# Editing a minibinder along a strand of an ABA sandwich domain

The starting design is an 88-residue minibinder that lays its first strand alongside a strand of its target, the phage ABA sandwich domain-containing protein from Rhizobium mongolense, and rests a helix on the neighbouring sheet. All structures and binding outcomes here are computed, and none has been measured experimentally.

Target sequence: MTLEEIIQRLESATGPDRTLDVEIALAVGYQRRAANSADTEQRVVWIRPDGSLPQKIPFFTAAVDDALALVMRIAPDKSGGFSWESGVGSAKLGESQYVQSVTPAIALCIAALKHKAYTGT

Starting binder sequence: NNPDDERLKFFWVIWYRLKSGKRQEFRLIIRKRKVKGKVTNSMSVSSDEDISEEAREKLLYMLKGLAGVYEISEDELEELLDAAIAAQ

Predicted complex (target, then binder):
């Protein structure tokens, strides 16, 4: 899935989405490999961009902490913020436009990926 | 609820990198209350450290970008921020 397709899917999301979490992880440099041993319950092994092995990919669209980690990875030098009010999450990175979504986690994901697309990283 | 007494609460977590390279985090609450057409706004701010003039300028810059969203003038946002910092 292209970065622009991921962003469009996030902009129309109605809640957390593990398929989008997978696509975000792949877009930011996570690698997926087939498990080559019968001694693990997992059929898939994930590798973080730094080479370490998580038990599972982060819950970017569900957990604000995971969405913030995504922001810090993509835009470590940018100021920003997030908020929420009755059924609406908002996020901002640097001087970009505000992003609104159904939750602050998804709003942060959109803001981070739009920044990545803008910078070509 | 009661159309003559409307209340909105905006909670923000904001982070900035200061010139020192240190990242500072701020928590803001903006409250907007409309009672029979009369609007009152208030703000509180907290941080783990004193809010420096550099930090104030960064917060003000972000808040001015929210003026249209909150329907609060930039001048009033600055007054609210200064009052919130003084009350901290």
């Amino acid at each position: 899935m292209t970065l622009e397709e991921i962003i469009q899917r996030l902009e129309s999301a109605t809640g957390p989405d593990r398929t989008l979490d997978v696509e975000i992880a792949l877009a930011v440099g996570y690698q997926r490999r087939a498990a080559n041993s019968a001694d693990t319950e997992q059929r898939v092994v994930w590798i973080r961009p730094d080479g370490s092995l998580p038990q599972k990919i982060p819950f970017f669209t569900a957990a604000v902490d995971d969405a913030l980690a995504l922001v810090m990875r993509i835009a470590p030098d940018k100021s920003g913020g997030f908020s929420w009010e009755s059924g609406v999450g908002s996020a901002k990175l640097g001087e970009s436009q505000y992003v609104q979504s159904v939750t602050p986690a998804i709003a942060l994901c959109i803001a981070a990926l739009k920044h990545k697309a803008y910078t070509g990283t | 609820n009661n159309p003559d007494d409307e209340r909105l609460k905006f909670f923000w977590v904001i982070w900035y990198r200061l010139k020192s390279g240190k990242r500072q985090e701020f928590r803001l609450i903006i409250r907007k209350r409309k009672v029979k057409g009369k609007v009152t706004n208030s703000m509180s701010v907290s941080s783990d450290e004193d809010i420096s003039e550099e930090a104030r300028e960064k917060l003000l810059y972000m808040l001015k970008g929210l003026a249209g969203v909150y329907e609060i003038s930039e001048d009033e946002l600055e007054e609210l921020l200064d009052a919130a910092i003084a009350a901290q």

The strands pair through backbone hydrogen bonds, binder Val13 with target Phe82 and binder Trp15 with target Gly80. The side chain of Trp15 reaches a target helix, while binder Trp12 lies across the target's sheet. From the binder's helix, Tyr61, Met62 and Leu66 cover the region around target Lys92, Glu95 and Tyr98. Each mutant carries one edit to the binder and is compared with the baseline, the best design so far, which is initially the starting design.

## Valine 13 to aspartate

Val13 pairs with the backbone of target Phe82 and also nestles against that residue. With aspartate here, predicted affinity decreases, and the binder cannot be placed reliably. The likely cost is putting a charge against an aromatic ring, with a residue that is also poorly suited to strands.

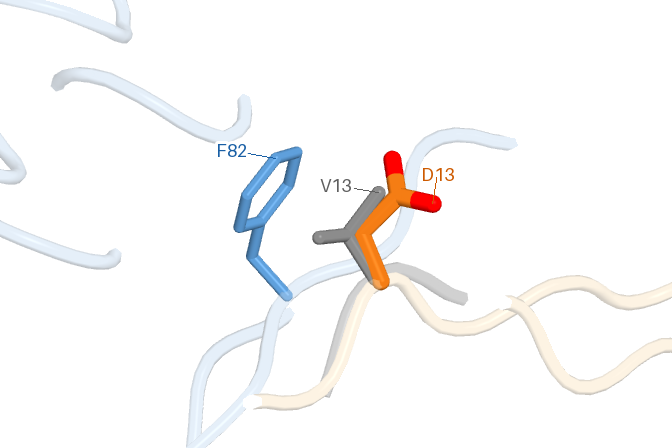
Valine 13 to aspartate beside target Phe82, with the old side chain in gray, the new one in orange and the target in blue. Throughout, dashed lines are the polar contacts of just the one model drawn; a bond that most other predictions lack is treated as absent in the text.

## Arginine 23 to methionine

Arg23, on the binder's second strand, leans on target Met72. Methionine leaves predicted binding about the same. It only grazes target Pro76 and Lys78, which suggests that the original contact contributes little, and the baseline keeps arginine.

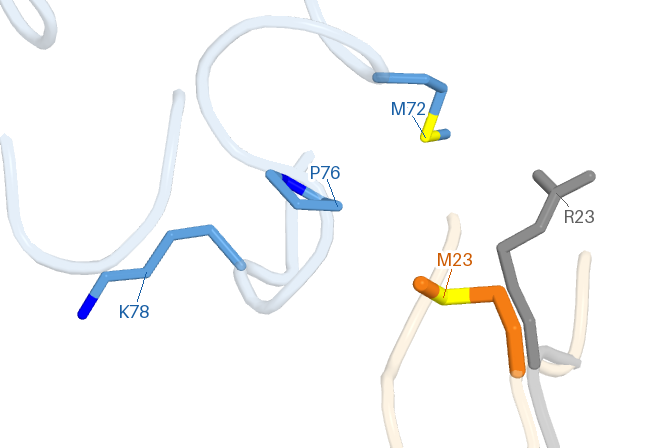
Arginine 23 to methionine, with target Met72, Pro76 and Lys78.

## Tyrosine 16 to glutamate

Tyr16, on the pairing strand, rests against Ser79 in a target loop. Predicted affinity holds level with glutamate, so the edit is not kept. A hydrogen bond to the same serine replaces the ring contact, apparently an even trade.

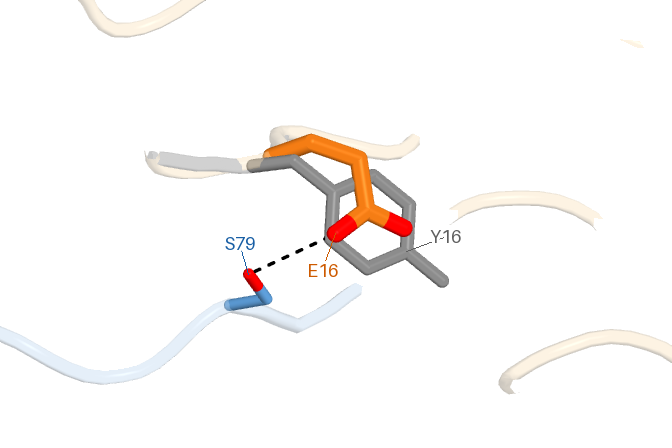
Tyrosine 16 to glutamate, next to target Ser79.

## Leucine 66 to phenylalanine

Leu66 extends from the binder's helix to target Tyr98. Phenylalanine makes no appreciable difference to predicted binding, and leucine stays. The ring touches target Ser90 as well as Tyr98, but binder Trp12 loses its own contact with that tyrosine, so gain and loss may cancel.

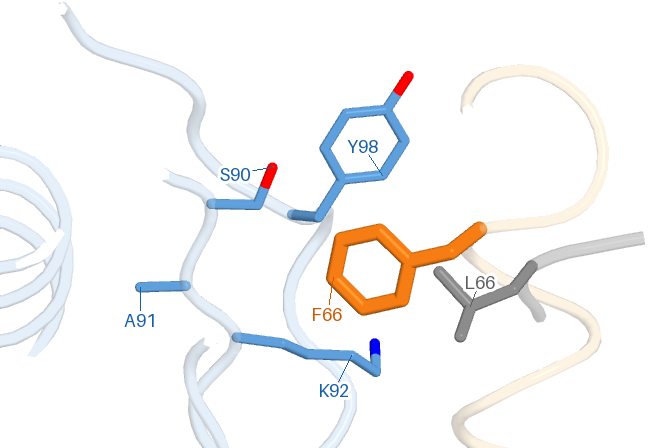
Leucine 66 to phenylalanine, with target Ser90, Ala91, Lys92 and Tyr98.

## Tryptophan 12 to tyrosine

Trp12 spreads from the pairing strand over target Gly81, Phe82, Ser83, Ser90 and Tyr98. Predicted binding is weaker for the tyrosine mutant, which has no well-defined bound position. Tyrosine may give up some of the indole's coverage while remaining too bulky to allow a different fit.

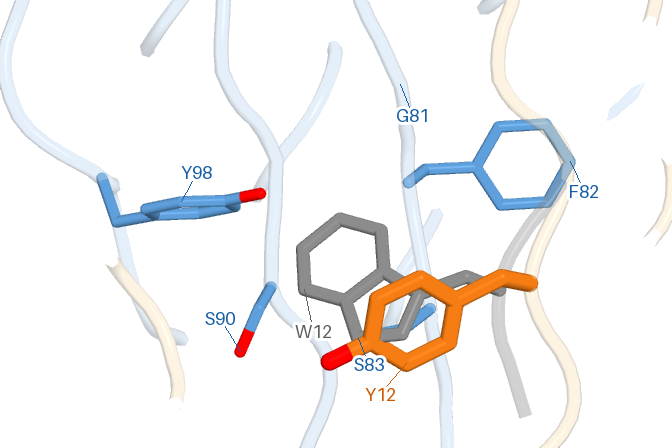
Tryptophan 12 to tyrosine, with target Gly81, Phe82, Ser83, Ser90 and Tyr98.

## Lysine 9 to arginine

Lys9, early in the first strand, just reaches target Glu85. Predicted affinity is essentially unchanged by arginine, which is not adopted. The new side chain finds no lasting partner on the target, as might be expected at the rim of an interface.

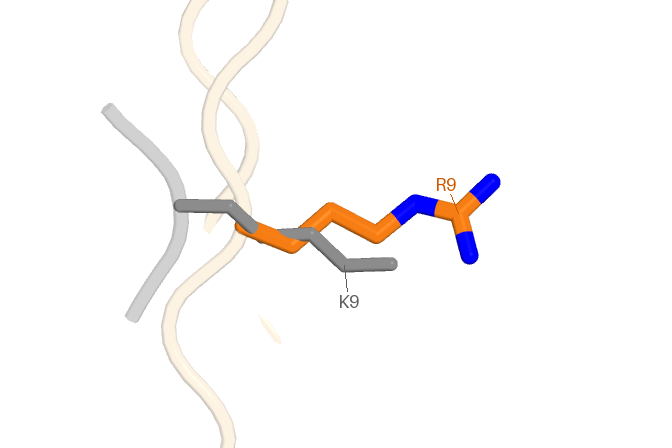
Lysine 9 to arginine, with no target residue near enough to be drawn.

## Isoleucine 14 to aspartate

Ile14 lies between the binder's two backbone-paired residues and only skims target Gly80 and Gly81. Aspartate weakens predicted binding, and no dependable placement emerges. Since isoleucine offers so little direct contact, its role is probably to hold the strand in shape, a job that suits a branched hydrophobic residue.

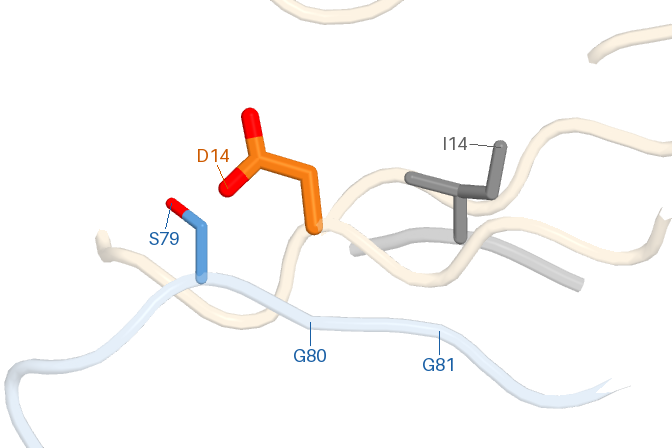
Isoleucine 14 to aspartate, laid onto the earlier design's pose, near target Ser79, Gly80 and Gly81.

## Tyrosine 61 to asparagine

Tyr61, on the helix, lies against Glu95 in a target loop. The asparagine mutant matches the baseline in predicted affinity and is set aside. Its shorter side chain makes no consistent contact with the target, implying that the ring adds little here.

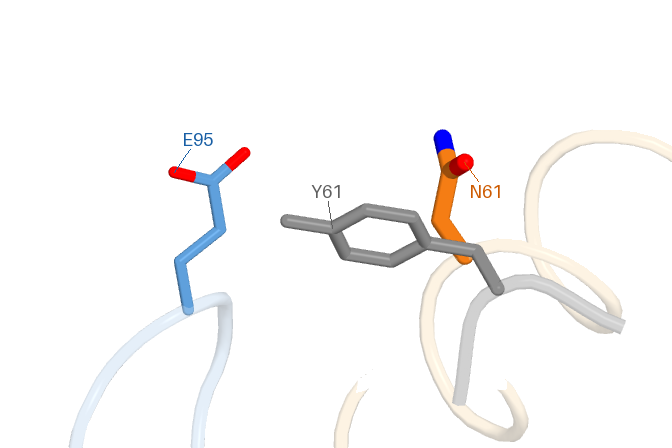
Tyrosine 61 to asparagine, near target Glu95.

## Phenylalanine 11 to arginine

Phe11, on the pairing strand, makes only glancing contact with target Phe82, Ser83 and Trp84. With arginine, predicted affinity increases, and this mutant becomes the baseline. Arg11 touches the same residues just as lightly, while binder Arg17 gains a contact with target Asp77. The local contacts do not explain the improvement.

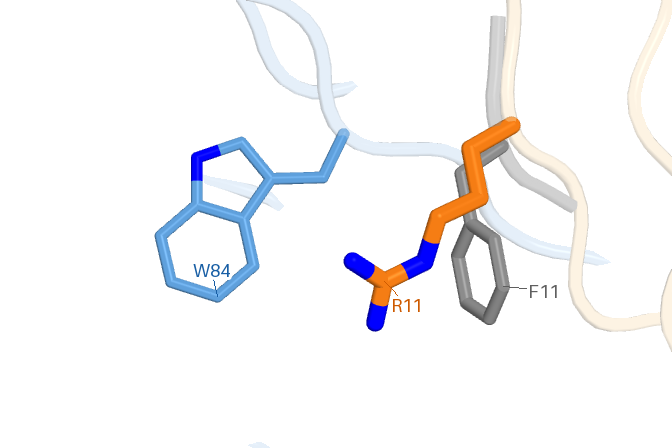
Phenylalanine 11 to arginine, beside target Trp84.

## Arginine 17 to isoleucine

Arg17 hydrogen-bonds to the backbone of target Pro76, lies against Asp77 and uses its own backbone to bond with Ser79 in the same loop. Isoleucine gives much the same predicted binding and is not carried forward. Only the Asp77 contact survives, so these hydrogen bonds seem dispensable, perhaps because water can satisfy the same groups.

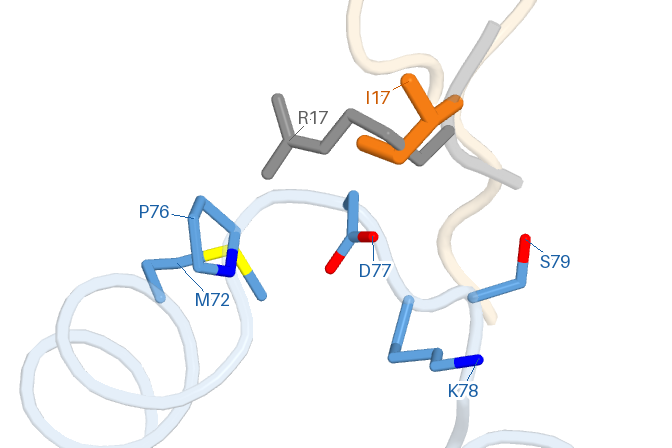
Arginine 17 to isoleucine, with target Met72 and Pro76 through Ser79.

## Tryptophan 12 to threonine

Trp12 still covers target Gly81 through Ser83, along with Ser90 and Tyr98. Predicted binding is far stronger with threonine, which joins Arg11 in the baseline. Thr12 sits against target Ser83 and hydrogen-bonds to it. That serine also gains a hydrogen bond from the backbone of binder Arg11 and a contact with binder Leu66.

A small, strand-favoring residue probably lets the chains settle together more comfortably. Tyrosine has a hydroxyl too, but carries it at the far end of a large ring, which may be why the two edits fare so differently.

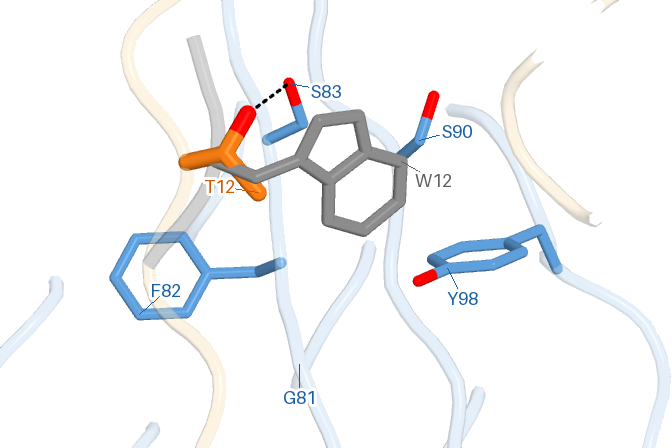
Tryptophan 12 to threonine, with target Gly81, Phe82, Ser83, Ser90 and Tyr98.

## Leucine 66 to tyrosine

Leu66 now touches both Ser83 and Tyr98 of the target. Tyrosine lowers predicted affinity. It keeps the Ser83 contact and hydrogen-bonds to the backbone of target Gly81 and Phe82, but leaves target Tyr98, which also loses its bond to the backbone of binder Met62. Binder Val69 picks up a contact with Tyr98, yet the new interactions apparently do not repay the disturbed packing.

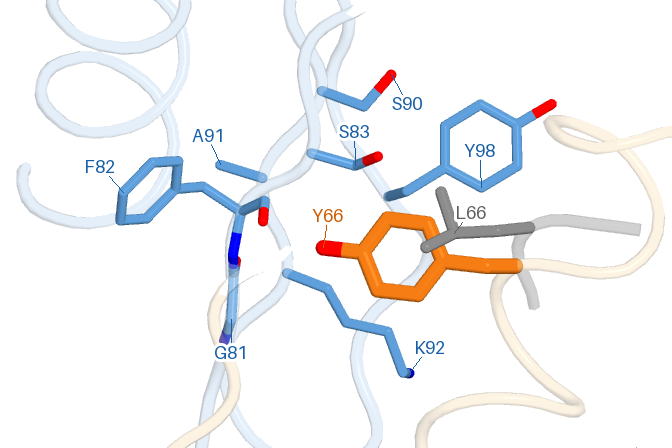
Leucine 66 to tyrosine, among target Gly81 through Ser83, Ser90 through Lys92, and Tyr98.

## Tyrosine 70 to histidine

Tyr70, farther along the helix, only brushes target Ser83. Predicted affinity falls with histidine. The new ring has no stable contact with the target, and the bond between binder Met62 and target Tyr98 disappears. The effect may be indirect, with tyrosine helping to position the binder's helix.

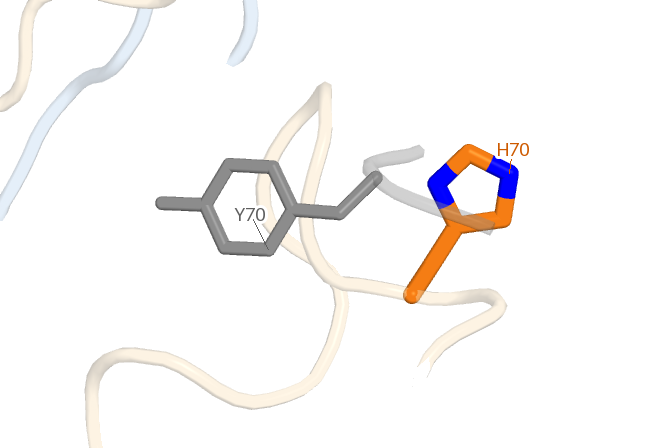
Tyrosine 70 to histidine, with the old binder laid onto the new pose and no target residue close enough to draw.

## Glycine 65 to tyrosine

Gly65 sits where the helix passes target Tyr98, making minimal contact. Tyrosine here makes predicted binding much weaker. The ring meets target Lys92, and binder Val69 gains contacts, but binder Trp15, Met62 and Leu66 lose interactions with target Leu93, Tyr98 and Ser83, respectively. Such scattered changes suggest that there is too little room for the ring and the binder must adjust around it.

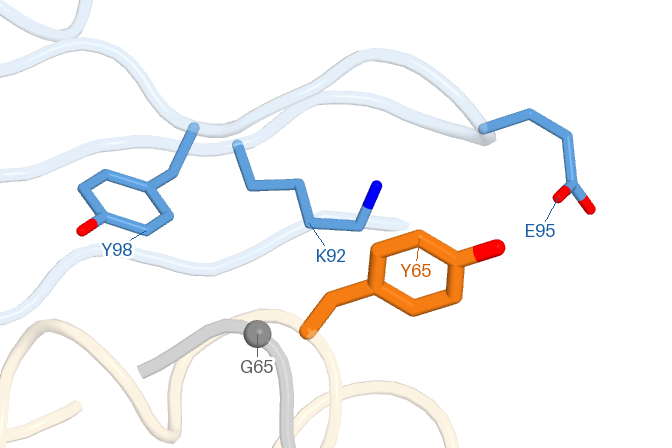
Glycine 65 to tyrosine, with target Lys92, Glu95 and Tyr98.

## Leucine 66 to valine

In the baseline, Leu66 still bridges target Ser83 and Tyr98. Shortening it to valine decreases predicted affinity. Val66 touches target Gly81 through Ser83, Ala91 and Lys92, and its backbone bonds to target Ser90, but neither it nor binder Met62 retains its link to Tyr98. Reaching that target tyrosine may be what matters at position 66: leucine and phenylalanine do, whereas tyrosine and valine do not.

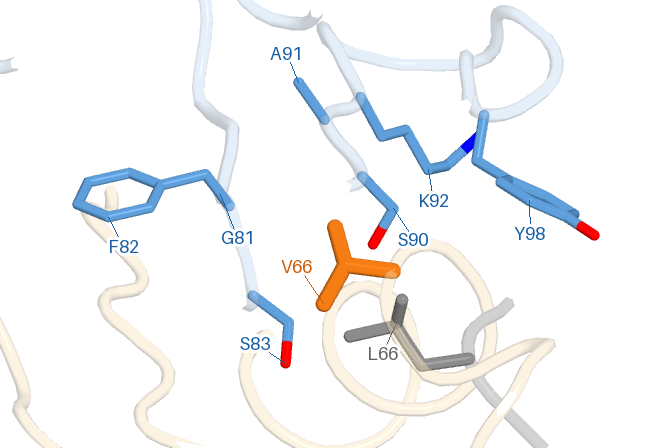
Leucine 66 to valine, with the old binder laid onto the new pose, near target Gly81 through Ser83, Ser90 through Lys92, and Tyr98.

## Tryptophan 15 to histidine

Trp15 fits against Leu68, Val71 and Met72 of the target's helix, touches target Ser79 through Gly81 and Leu93, and hydrogen-bonds to the backbone of target Lys78. Predicted affinity drops sharply with histidine. The backbone pairing with target Gly80 persists, but the smaller ring reaches only Leu68 and Met72, and the Lys78 bond is gone. Histidine probably leaves this largely hydrophobic pocket underfilled.

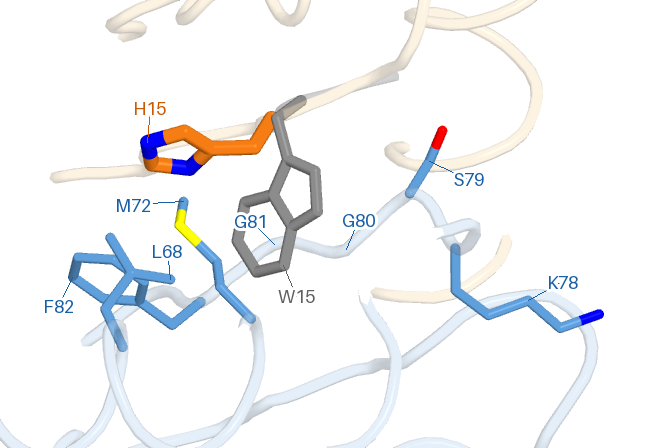
Tryptophan 15 to histidine, with target Leu68, Met72 and Lys78 through Phe82.

## Tryptophan 15 to threonine

The same Trp15, lodged between the target's helix and strand, is now changed to threonine. Predicted binding is far weaker. Only the backbone bond to target Gly80 remains at this position, the binder shifts, and its Leu66 comes away from target Ser83 and Tyr98. Together with the histidine mutant, this suggests that the indole anchors the binder in a way strand pairing alone cannot.

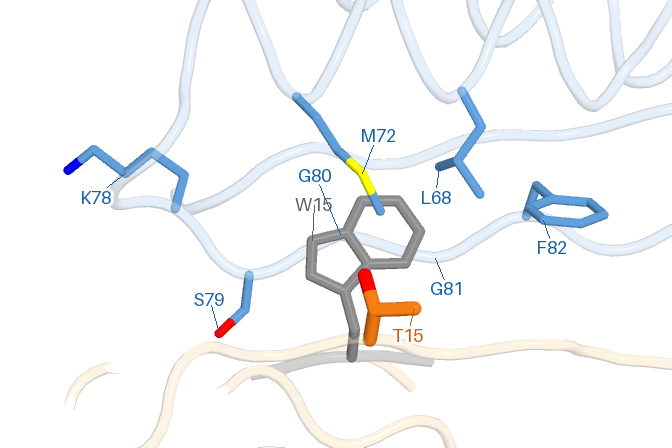
Tryptophan 15 to threonine, with target Leu68, Met72 and Lys78 through Phe82.

## Tyrosine 61 to lysine

In the current baseline, Tyr61 rests against target Lys92. Lysine strengthens predicted binding and is carried forward. Lys61 forms a salt bridge with target Glu95, a likely source of the gain and one that neutral asparagine could not offer.

Binder Met62, Leu66 and Val69 also gain contacts with target Ser79, Lys92 and Ser90, respectively, while binder Arg11 and Leu66 lose theirs with target Ser83. The bond from Met62 to target Tyr98 goes here too, so its loss alone is unlikely to explain the earlier decreases.

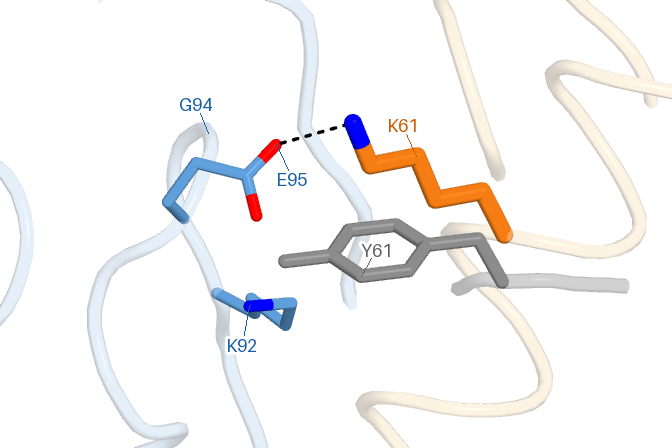
Tyrosine 61 to lysine, with target Lys92, Gly94 and Glu95.

## Tyrosine 16 to valine

Tyr16 by now has only a faint contact with target Ser79. Predicted affinity rises with valine, and the edit is kept. Val16 touches the serine no more firmly, but the backbone of neighbouring binder Arg17 regains its hydrogen bond to it. Valine's strong preference for strands may steady this segment in a way glutamate does not.

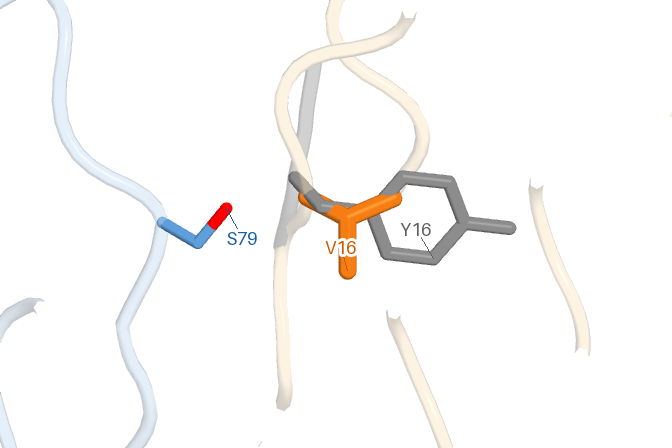
Tyrosine 16 to valine, beside target Ser79.

## The resulting design and what the target wants

The best design combines phenylalanine 11 to arginine, tryptophan 12 to threonine, tyrosine 16 to valine and tyrosine 61 to lysine. Its predicted binding is far stronger than that of the starting design, and its interface is modelled with confidence, including a backbone pairing between binder Arg11 and target Trp84.

Final binder sequence: NNPDDERLKFRTVIWVRLKSGKRQEFRLIIRKRKVKGKVTNSMSVSSDEDISEEAREKLLKMLKGLAGVYEISEDELEELLDAAIAAQ

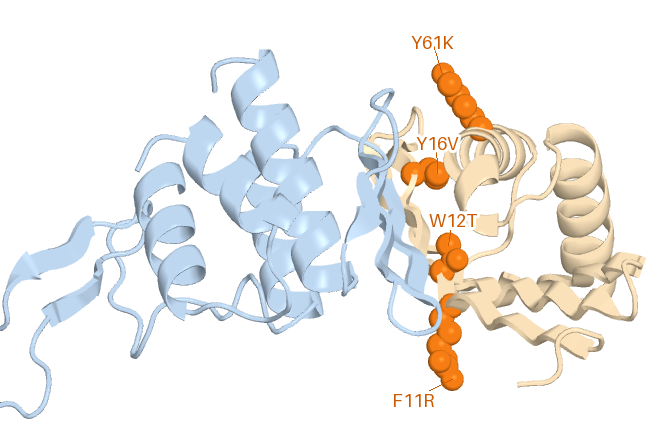
The whole final complex, with the target in pale blue, the binder in pale orange and the side chains that differ from the start as orange spheres.

The predictions favor a binder strand that pairs with the target from Gly80 to Trp84, anchored by tryptophan at position 15 against target Leu68, Val71 and Met72. Along that strand they favor arginine at 11, a small hydroxyl-bearing threonine at 12 facing target Ser83, and branched hydrophobic residues at 13, 14 and 16. On the binder's helix they favor a positive charge at 61 for target Glu95, glycine at 65, a hydrophobic residue at 66 that reaches target Tyr98, and tyrosine over histidine at 70. Binder positions 9, 17 and 23 tolerate the substitutions tried.

The predictions argue against aspartate at 13 or 14, aromatic bulk at 12, tyrosine or valine at 66 and, most of all, a large ring at 65 or a smaller side chain in place of Trp15.